# Mutating a minibinder against a bacterial collagen-like protein

The target is a collagen-like protein from the bacterial family Cyclobacteriaceae, and this sequence may represent just one domain of it.

Target sequence: MVALFVLPACEGPEGPQGPPGVAGVDGQDGEDGEDGISLLNLVVEAEVDFTAENNYSSAFTFEIGEGDNLLVYMLWNVIDEKPLWAPLPNTVFLDEEKTLIYNYQFTADFFMVFMTANTNLSEISEDWKLNHYFRIVYLPGDFLQTNAKIDLNDYEAVTKALGVSEADVVKLD

The starting design is a 79-residue minibinder: MKIERFPNDPEALKEILEEYKRALEEGGDVKMLALVAFIIFNGADEETKERLLSAYREFKRDPKKNALDLVEKLLEVYR

The site on the target is largely a β-strand surface, including Tyr56 to Thr61 and, further along the chain, Phe110, Met112 and Phe114. Its bordering loops carry Glu53, Asn54, Asn55, Glu63 and Asp109.

All structures and outcomes here come from computer prediction, and none is measured in an experiment. Each round mutates the parent, the best design so far, and is compared with it.

## Round 1: Asn8Gln

Binder Asn8, in the N-terminal loop, rests against target Asn54 and hydrogen-bonds to the backbone of Ser57. With glutamine here, the design is predicted to bind more tightly and becomes the parent.

Gln8 hydrogen-bonds to the target backbone at Asn54, Ser57 and Ala59, and to the Ser57 side chain, while lying against Ser58 and Ala59. The extra methylene probably brings its amide within reach of these partners.

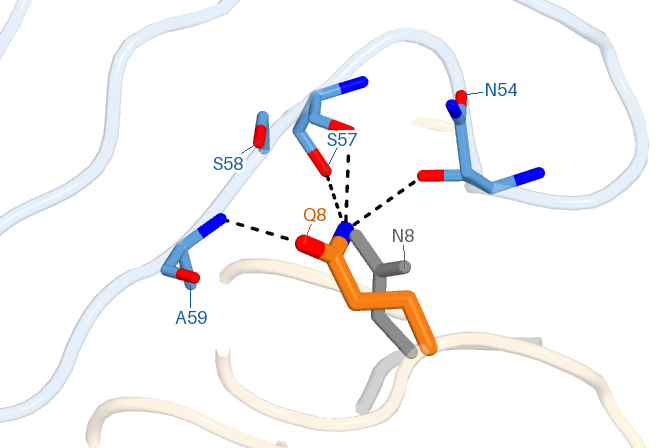
Asn8Gln beside target Asn54, Ser57, Ser58 and Ala59, with the old side chain gray, the new one orange and target residues blue. These views use one predicted model apiece and draw its polar contacts as dashes; only those that persist from model to model count as bonds in the text.

## Round 2: Ile40Thr

Ile40, in the binder's second helix, only grazes target Asn55. Predicted affinity is essentially unchanged with threonine, so the parent stays.

Thr40 makes the same faint contact. This marginal position seems to tolerate a smaller, more polar side chain.

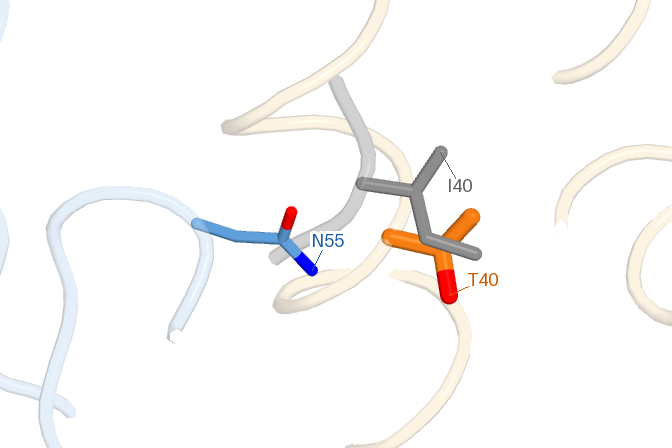
Ile40Thr with target Asn55.

## Round 3: Leu13Tyr

Leu13, in the binder's first helix, also brushes target Asn55. The tyrosine variant is a poorer predicted binder and is set aside.

Tyr13 only skims the target's Glu53 to Asn55 loop. Meanwhile, binder Gln8 loses its hydrogen bonds to the Asn54 and Ser57 backbone, and binder Phe6 leaves Thr61. The larger ring may disturb its neighbors' fit.

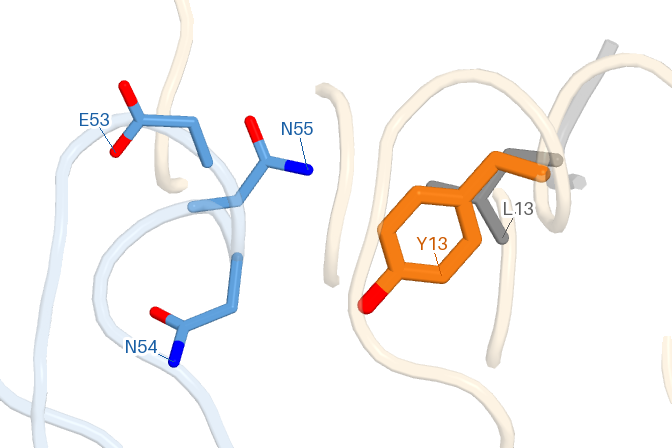
Leu13Tyr with target Glu53, Asn54 and Asn55.

## Round 4: Pro10Tyr/Asn42Lys

Binder Pro10, in the first helix, sits against target Glu53. Binder Asn42, in the second, touches Phe114 and hydrogen-bonds to the backbone of Asn55, Tyr56 and Met115. Predicted affinity is far lower for the pair, and the parent is kept.

The variant cannot be placed reliably on the target. Lysine lacks asparagine's compact amide, which both donates and accepts hydrogen bonds, so it may fail to replace those links. Losing the rigid proline could matter as well.

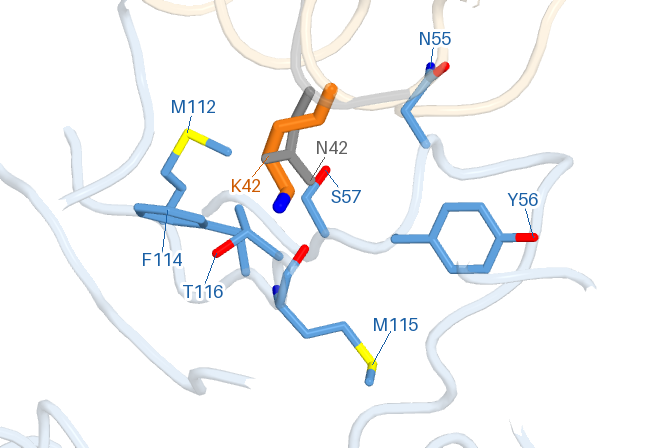
Asn42Lys laid onto the parent's pose, with target Asn55, Tyr56, Phe114 and Met115.

## Round 5: Lys31Asn

Binder Lys31, in a loop before the second helix, forms a salt bridge with target Asp109 in the starting design but only grazes it in the parent. The asparagine variant is predicted to bind far more weakly and is dropped.

No dependable binding arrangement emerges, and the loss of such a faint contact does not explain why.

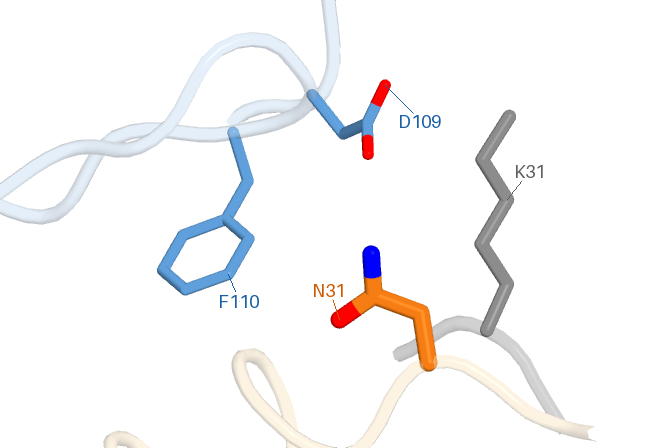
Lys31Asn laid onto the parent's pose, with target Asp109 and Phe110.

## Round 6: Gln8Gly

Binder Gln8 holds the hydrogen bonds to target Asn54, Ser57 and Ala59 gained or kept in round 1. With glycine, the modelled interface deteriorates, so glutamine stays.

Gly8 makes only glancing contact with Glu53 to Asn55. Having no side chain, it loses the whole network, which supports the idea that a long amide suits this spot.

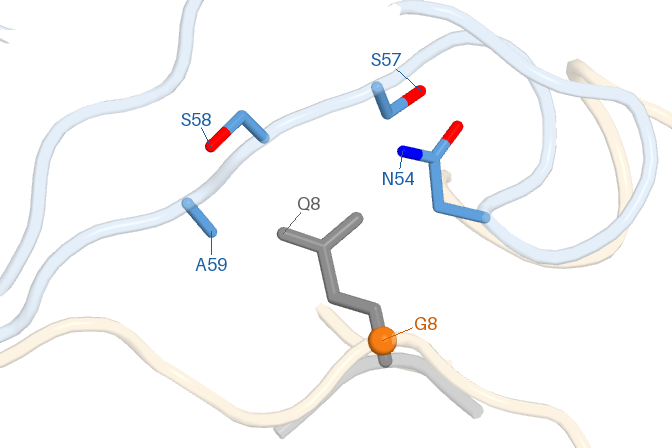
Gln8Gly with target Asn54, Ser57, Ser58 and Ala59.

## Round 7: Glu4Pro/Glu50Gln

Binder Glu4 hydrogen-bonds to target Thr61 backbone to backbone, while Glu50, in the third helix, has no consistent target contact. The double mutant is a much poorer predicted binder and is discarded.

Pro4 merely brushes Phe60 and Thr61, the backbone bond is gone, and Gln50 remains off the interface. Proline has no backbone NH and pairs poorly with strands, making it the likelier cause, although neither mutation is tested alone.

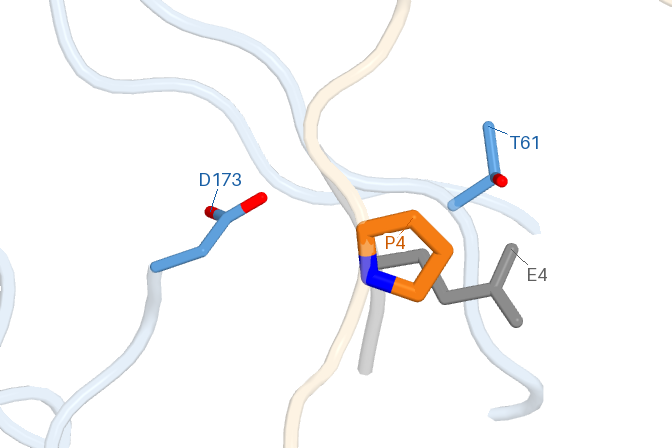
Glu4Pro with target Thr61 and Asp173.

## Round 8: Ile40Phe

Binder Ile40 still makes only its light contact with target Asn55. Phenylalanine gives a far lower predicted affinity, and the parent stands.

Phe40 likewise just grazes Asn55, while binder Gln8 and Met32 lose contact with Ala59 and Asp109, respectively. These small shifts hardly explain the drop. Since threonine is tolerated, the ring's bulk may be the problem.

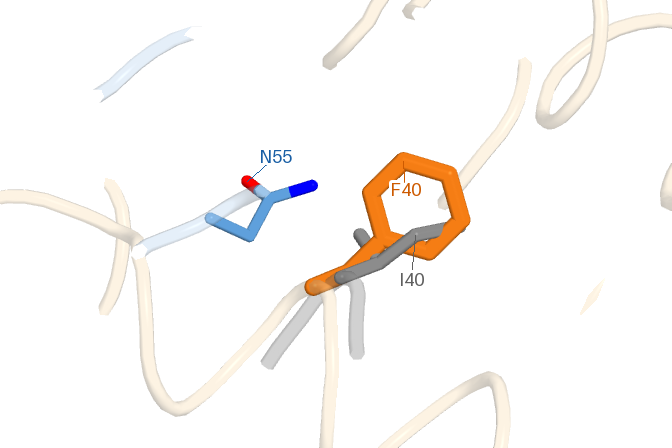
Ile40Phe with target Asn55.

## Round 9: Phe41Ser/Leu53Phe

Binder Phe41, in the second helix, touches target Leu4 and Phe5, and binder Leu53, in the third, touches Leu4. The pair leaves predicted affinity about where it was and is not adopted.

Neither new residue keeps a consistent target contact. These interactions with the target's N-terminal tail, outside the main site, appear dispensable.

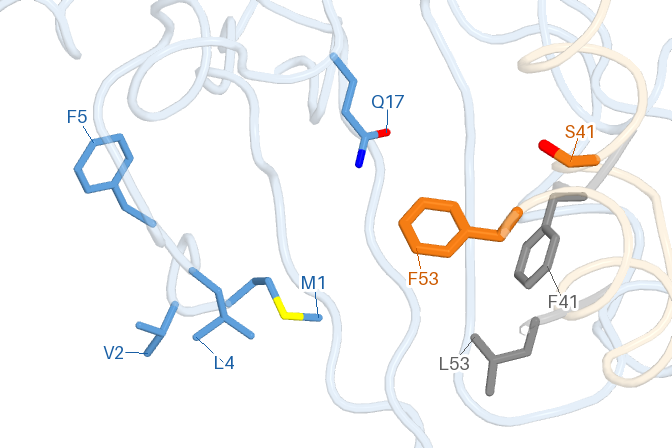
Phe41Ser/Leu53Phe with target Met1, Val2, Leu4, Phe5 and Gln17.

## Round 10: Met1Pro/Val30Ala

Binder Met1 lies against target Phe62 and Tyr138 and hydrogen-bonds through its backbone to Asn41. Binder Val30, in a loop, has no lasting target contact. The modelled interface improves, and both mutations are carried forward.

Pro1 keeps the Asn41 bond but loses the aromatic contacts, and Ala30 stays off the target. Binder Glu4 and Arg5 gain hydrogen bonds to Thr61 and Ser58, respectively. The N-terminal segment may settle better along the strand, but the credit cannot be divided.

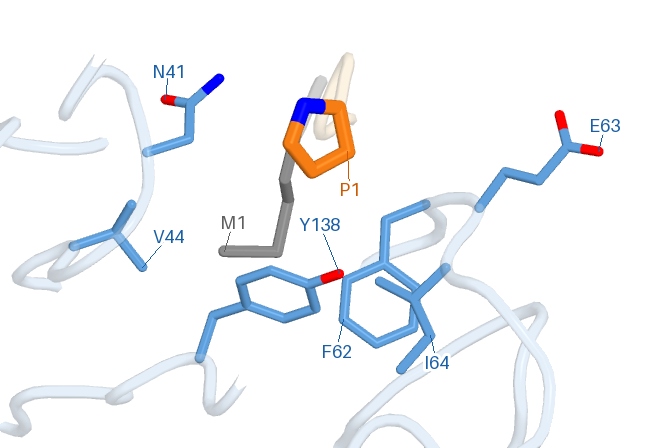
Met1Pro with target Asn41, Phe62, Ile64 and Tyr138.

## Round 11: Phe6Ser

Binder Phe6 pairs its backbone with target Ala59 and covers Ala59 and Thr61. With serine, the design is predicted to bind much more weakly, so phenylalanine remains.

Ser6 keeps the backbone bond and the Ala59 contact but no longer reaches Thr61. The neighboring Arg5 and Gln8 lose hydrogen bonds to Ser58 and Asn54. Backbone pairing alone seems insufficient, and the ring probably buries nonpolar surface and steadies the segment.

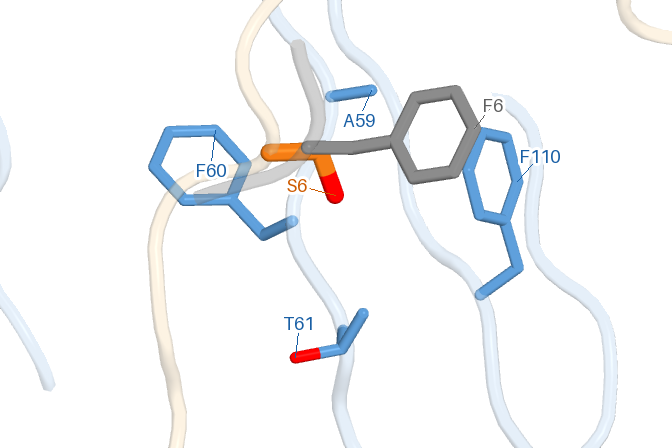
Phe6Ser with target Ala59, Phe60, Thr61 and Phe110.

## Round 12: Asp9Thr/Phe38Met

Binder Asp9, in the N-terminal loop, lightly touches target Glu53. Binder Phe38, in the second helix, meets Gln105, Met112 and Phe114. Predicted affinity is higher, making this variant the parent.

Thr9 still only skims Glu53, but without a negative charge that could repel it. Met38 trades Phe114 for Phe110, and its flexible chain may fit this hydrophobic patch better. Binder Pro1 gains contact with Ile64 and Tyr138, and Ile3 with Phe111, although round 10's added hydrogen bonds disappear. Either mutation could be responsible.

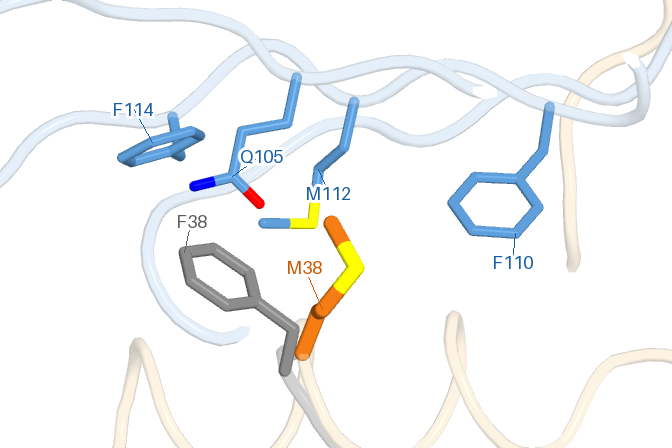
Phe38Met with target Gln105, Phe110, Met112 and Phe114.

## Round 13: Met32Tyr

Binder Met32, in the loop before the second helix, rests against target Thr61. Tyrosine makes a better predicted binder and is kept.

Tyr32 also lies against Thr61, and binder Lys31 now forms a salt bridge with target Glu63. The broad, rigid ring may cover the threonine better and adjust the loop's position.

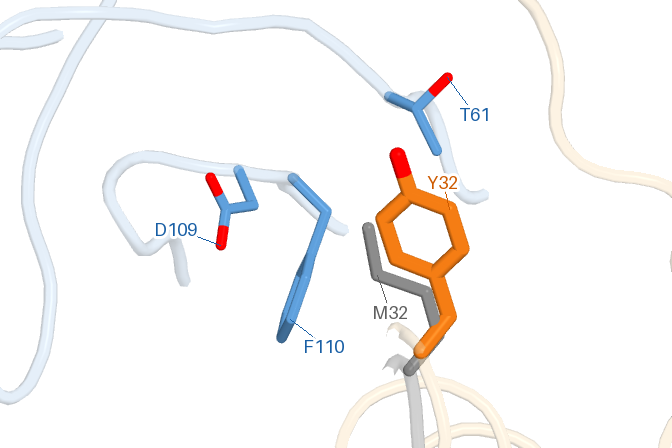
Met32Tyr with target Thr61, Asp109 and Phe110.

## Round 14: Ile3Ser/Gln8Leu

Binder Ile3 nestles among target Val44, Phe60, Phe62 and Phe111, while Gln8 hydrogen-bonds to Asn54, Ser57 and Ala59. The modelled interface deteriorates sharply, and the parent is retained.

Ser3 gains a hydrogen bond to the Thr61 backbone but keeps only Phe62 from the hydrophobic cluster. Leu8 lies along Ser57 to Ala59 without hydrogen-bonding. Both changes plausibly hurt, since a polar side chain now faces a nonpolar pocket and a nonpolar one faces polar groups.

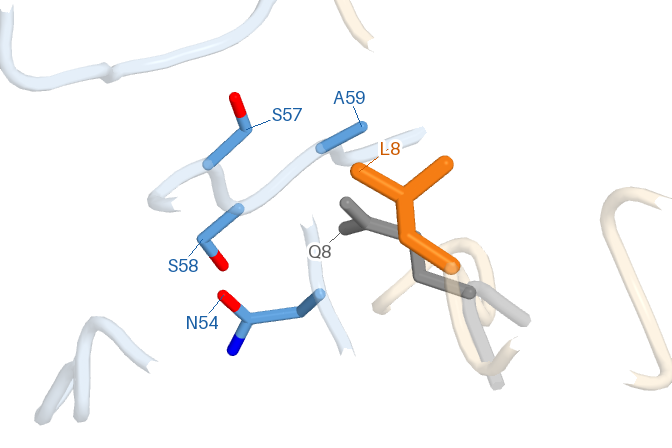
Gln8Leu with target Asn54, Ser57, Ser58 and Ala59.

## Round 15: Lys31Met/Ala34Glu

Binder Lys31 forms its salt bridge with target Glu63, and Ala34, in the second helix, just brushes Phe110. Predicted affinity holds roughly level, so the parent stays.

Met31 has no consistent target contact, while Glu34 lies against Phe110. Either the salt bridge contributes little or the new contact offsets its loss. A positive charge at position 31 thus seems optional here, leaving round 5 unexplained.

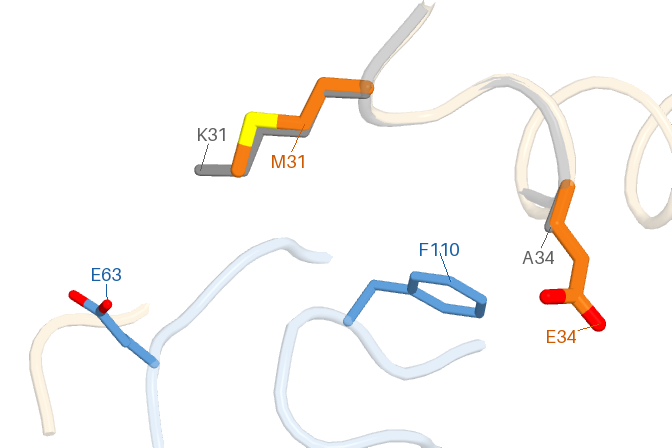
Lys31Met/Ala34Glu with target Glu63 and Phe110.

## The final design

The best design comes from round 13 and carries Met1Pro/Asn8Gln/Asp9Thr/Val30Ala/Met32Tyr/Phe38Met. It is predicted to bind far more tightly than the starting design, with a confidently modelled interface.

Final sequence: PKIERFPQTPEALKEILEEYKRALEEGGDAKYLALVAMIIFNGADEETKERLLSAYREFKRDPKKNALDLVEKLLEVYR

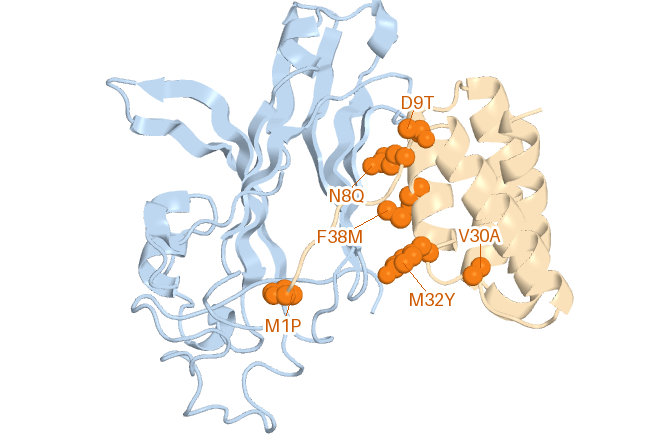
The final complex, with the target pale blue, the binder pale orange and side chains that differ from the start as orange spheres.

## What this target wants from a binder

The predictions favor an extended binder segment whose backbone at positions 4 and 6 pairs with target Thr61 and Ala59. Along it, position 3 suits a hydrophobic side chain that fills the pocket by Val44, Phe60, Phe62 and Phe111. Position 6 suits a ring over Ala59 and Thr61, and position 8 a long amide reaching the backbone from Asn54 to Ala59. Tyrosine at binder position 32 is favored over methionine against Thr61.

In the binder's second helix, Leu35 and Met38 cover target Phe110 and Met112, Ile39 meets Asn55 and Ala59, and Asn42 hydrogen-bonds to the target backbone. This suggests nonpolar side chains followed by a compact amide, though none of these positions is tested alone.

The predictions disfavor serine at binder position 6, glycine at 8, tyrosine at 13, asparagine at 31 and phenylalanine at 40. Paired mutations also argue, less directly, against proline at 4, a small polar residue at 3, leucine at 8, tyrosine at 10 and lysine at 42.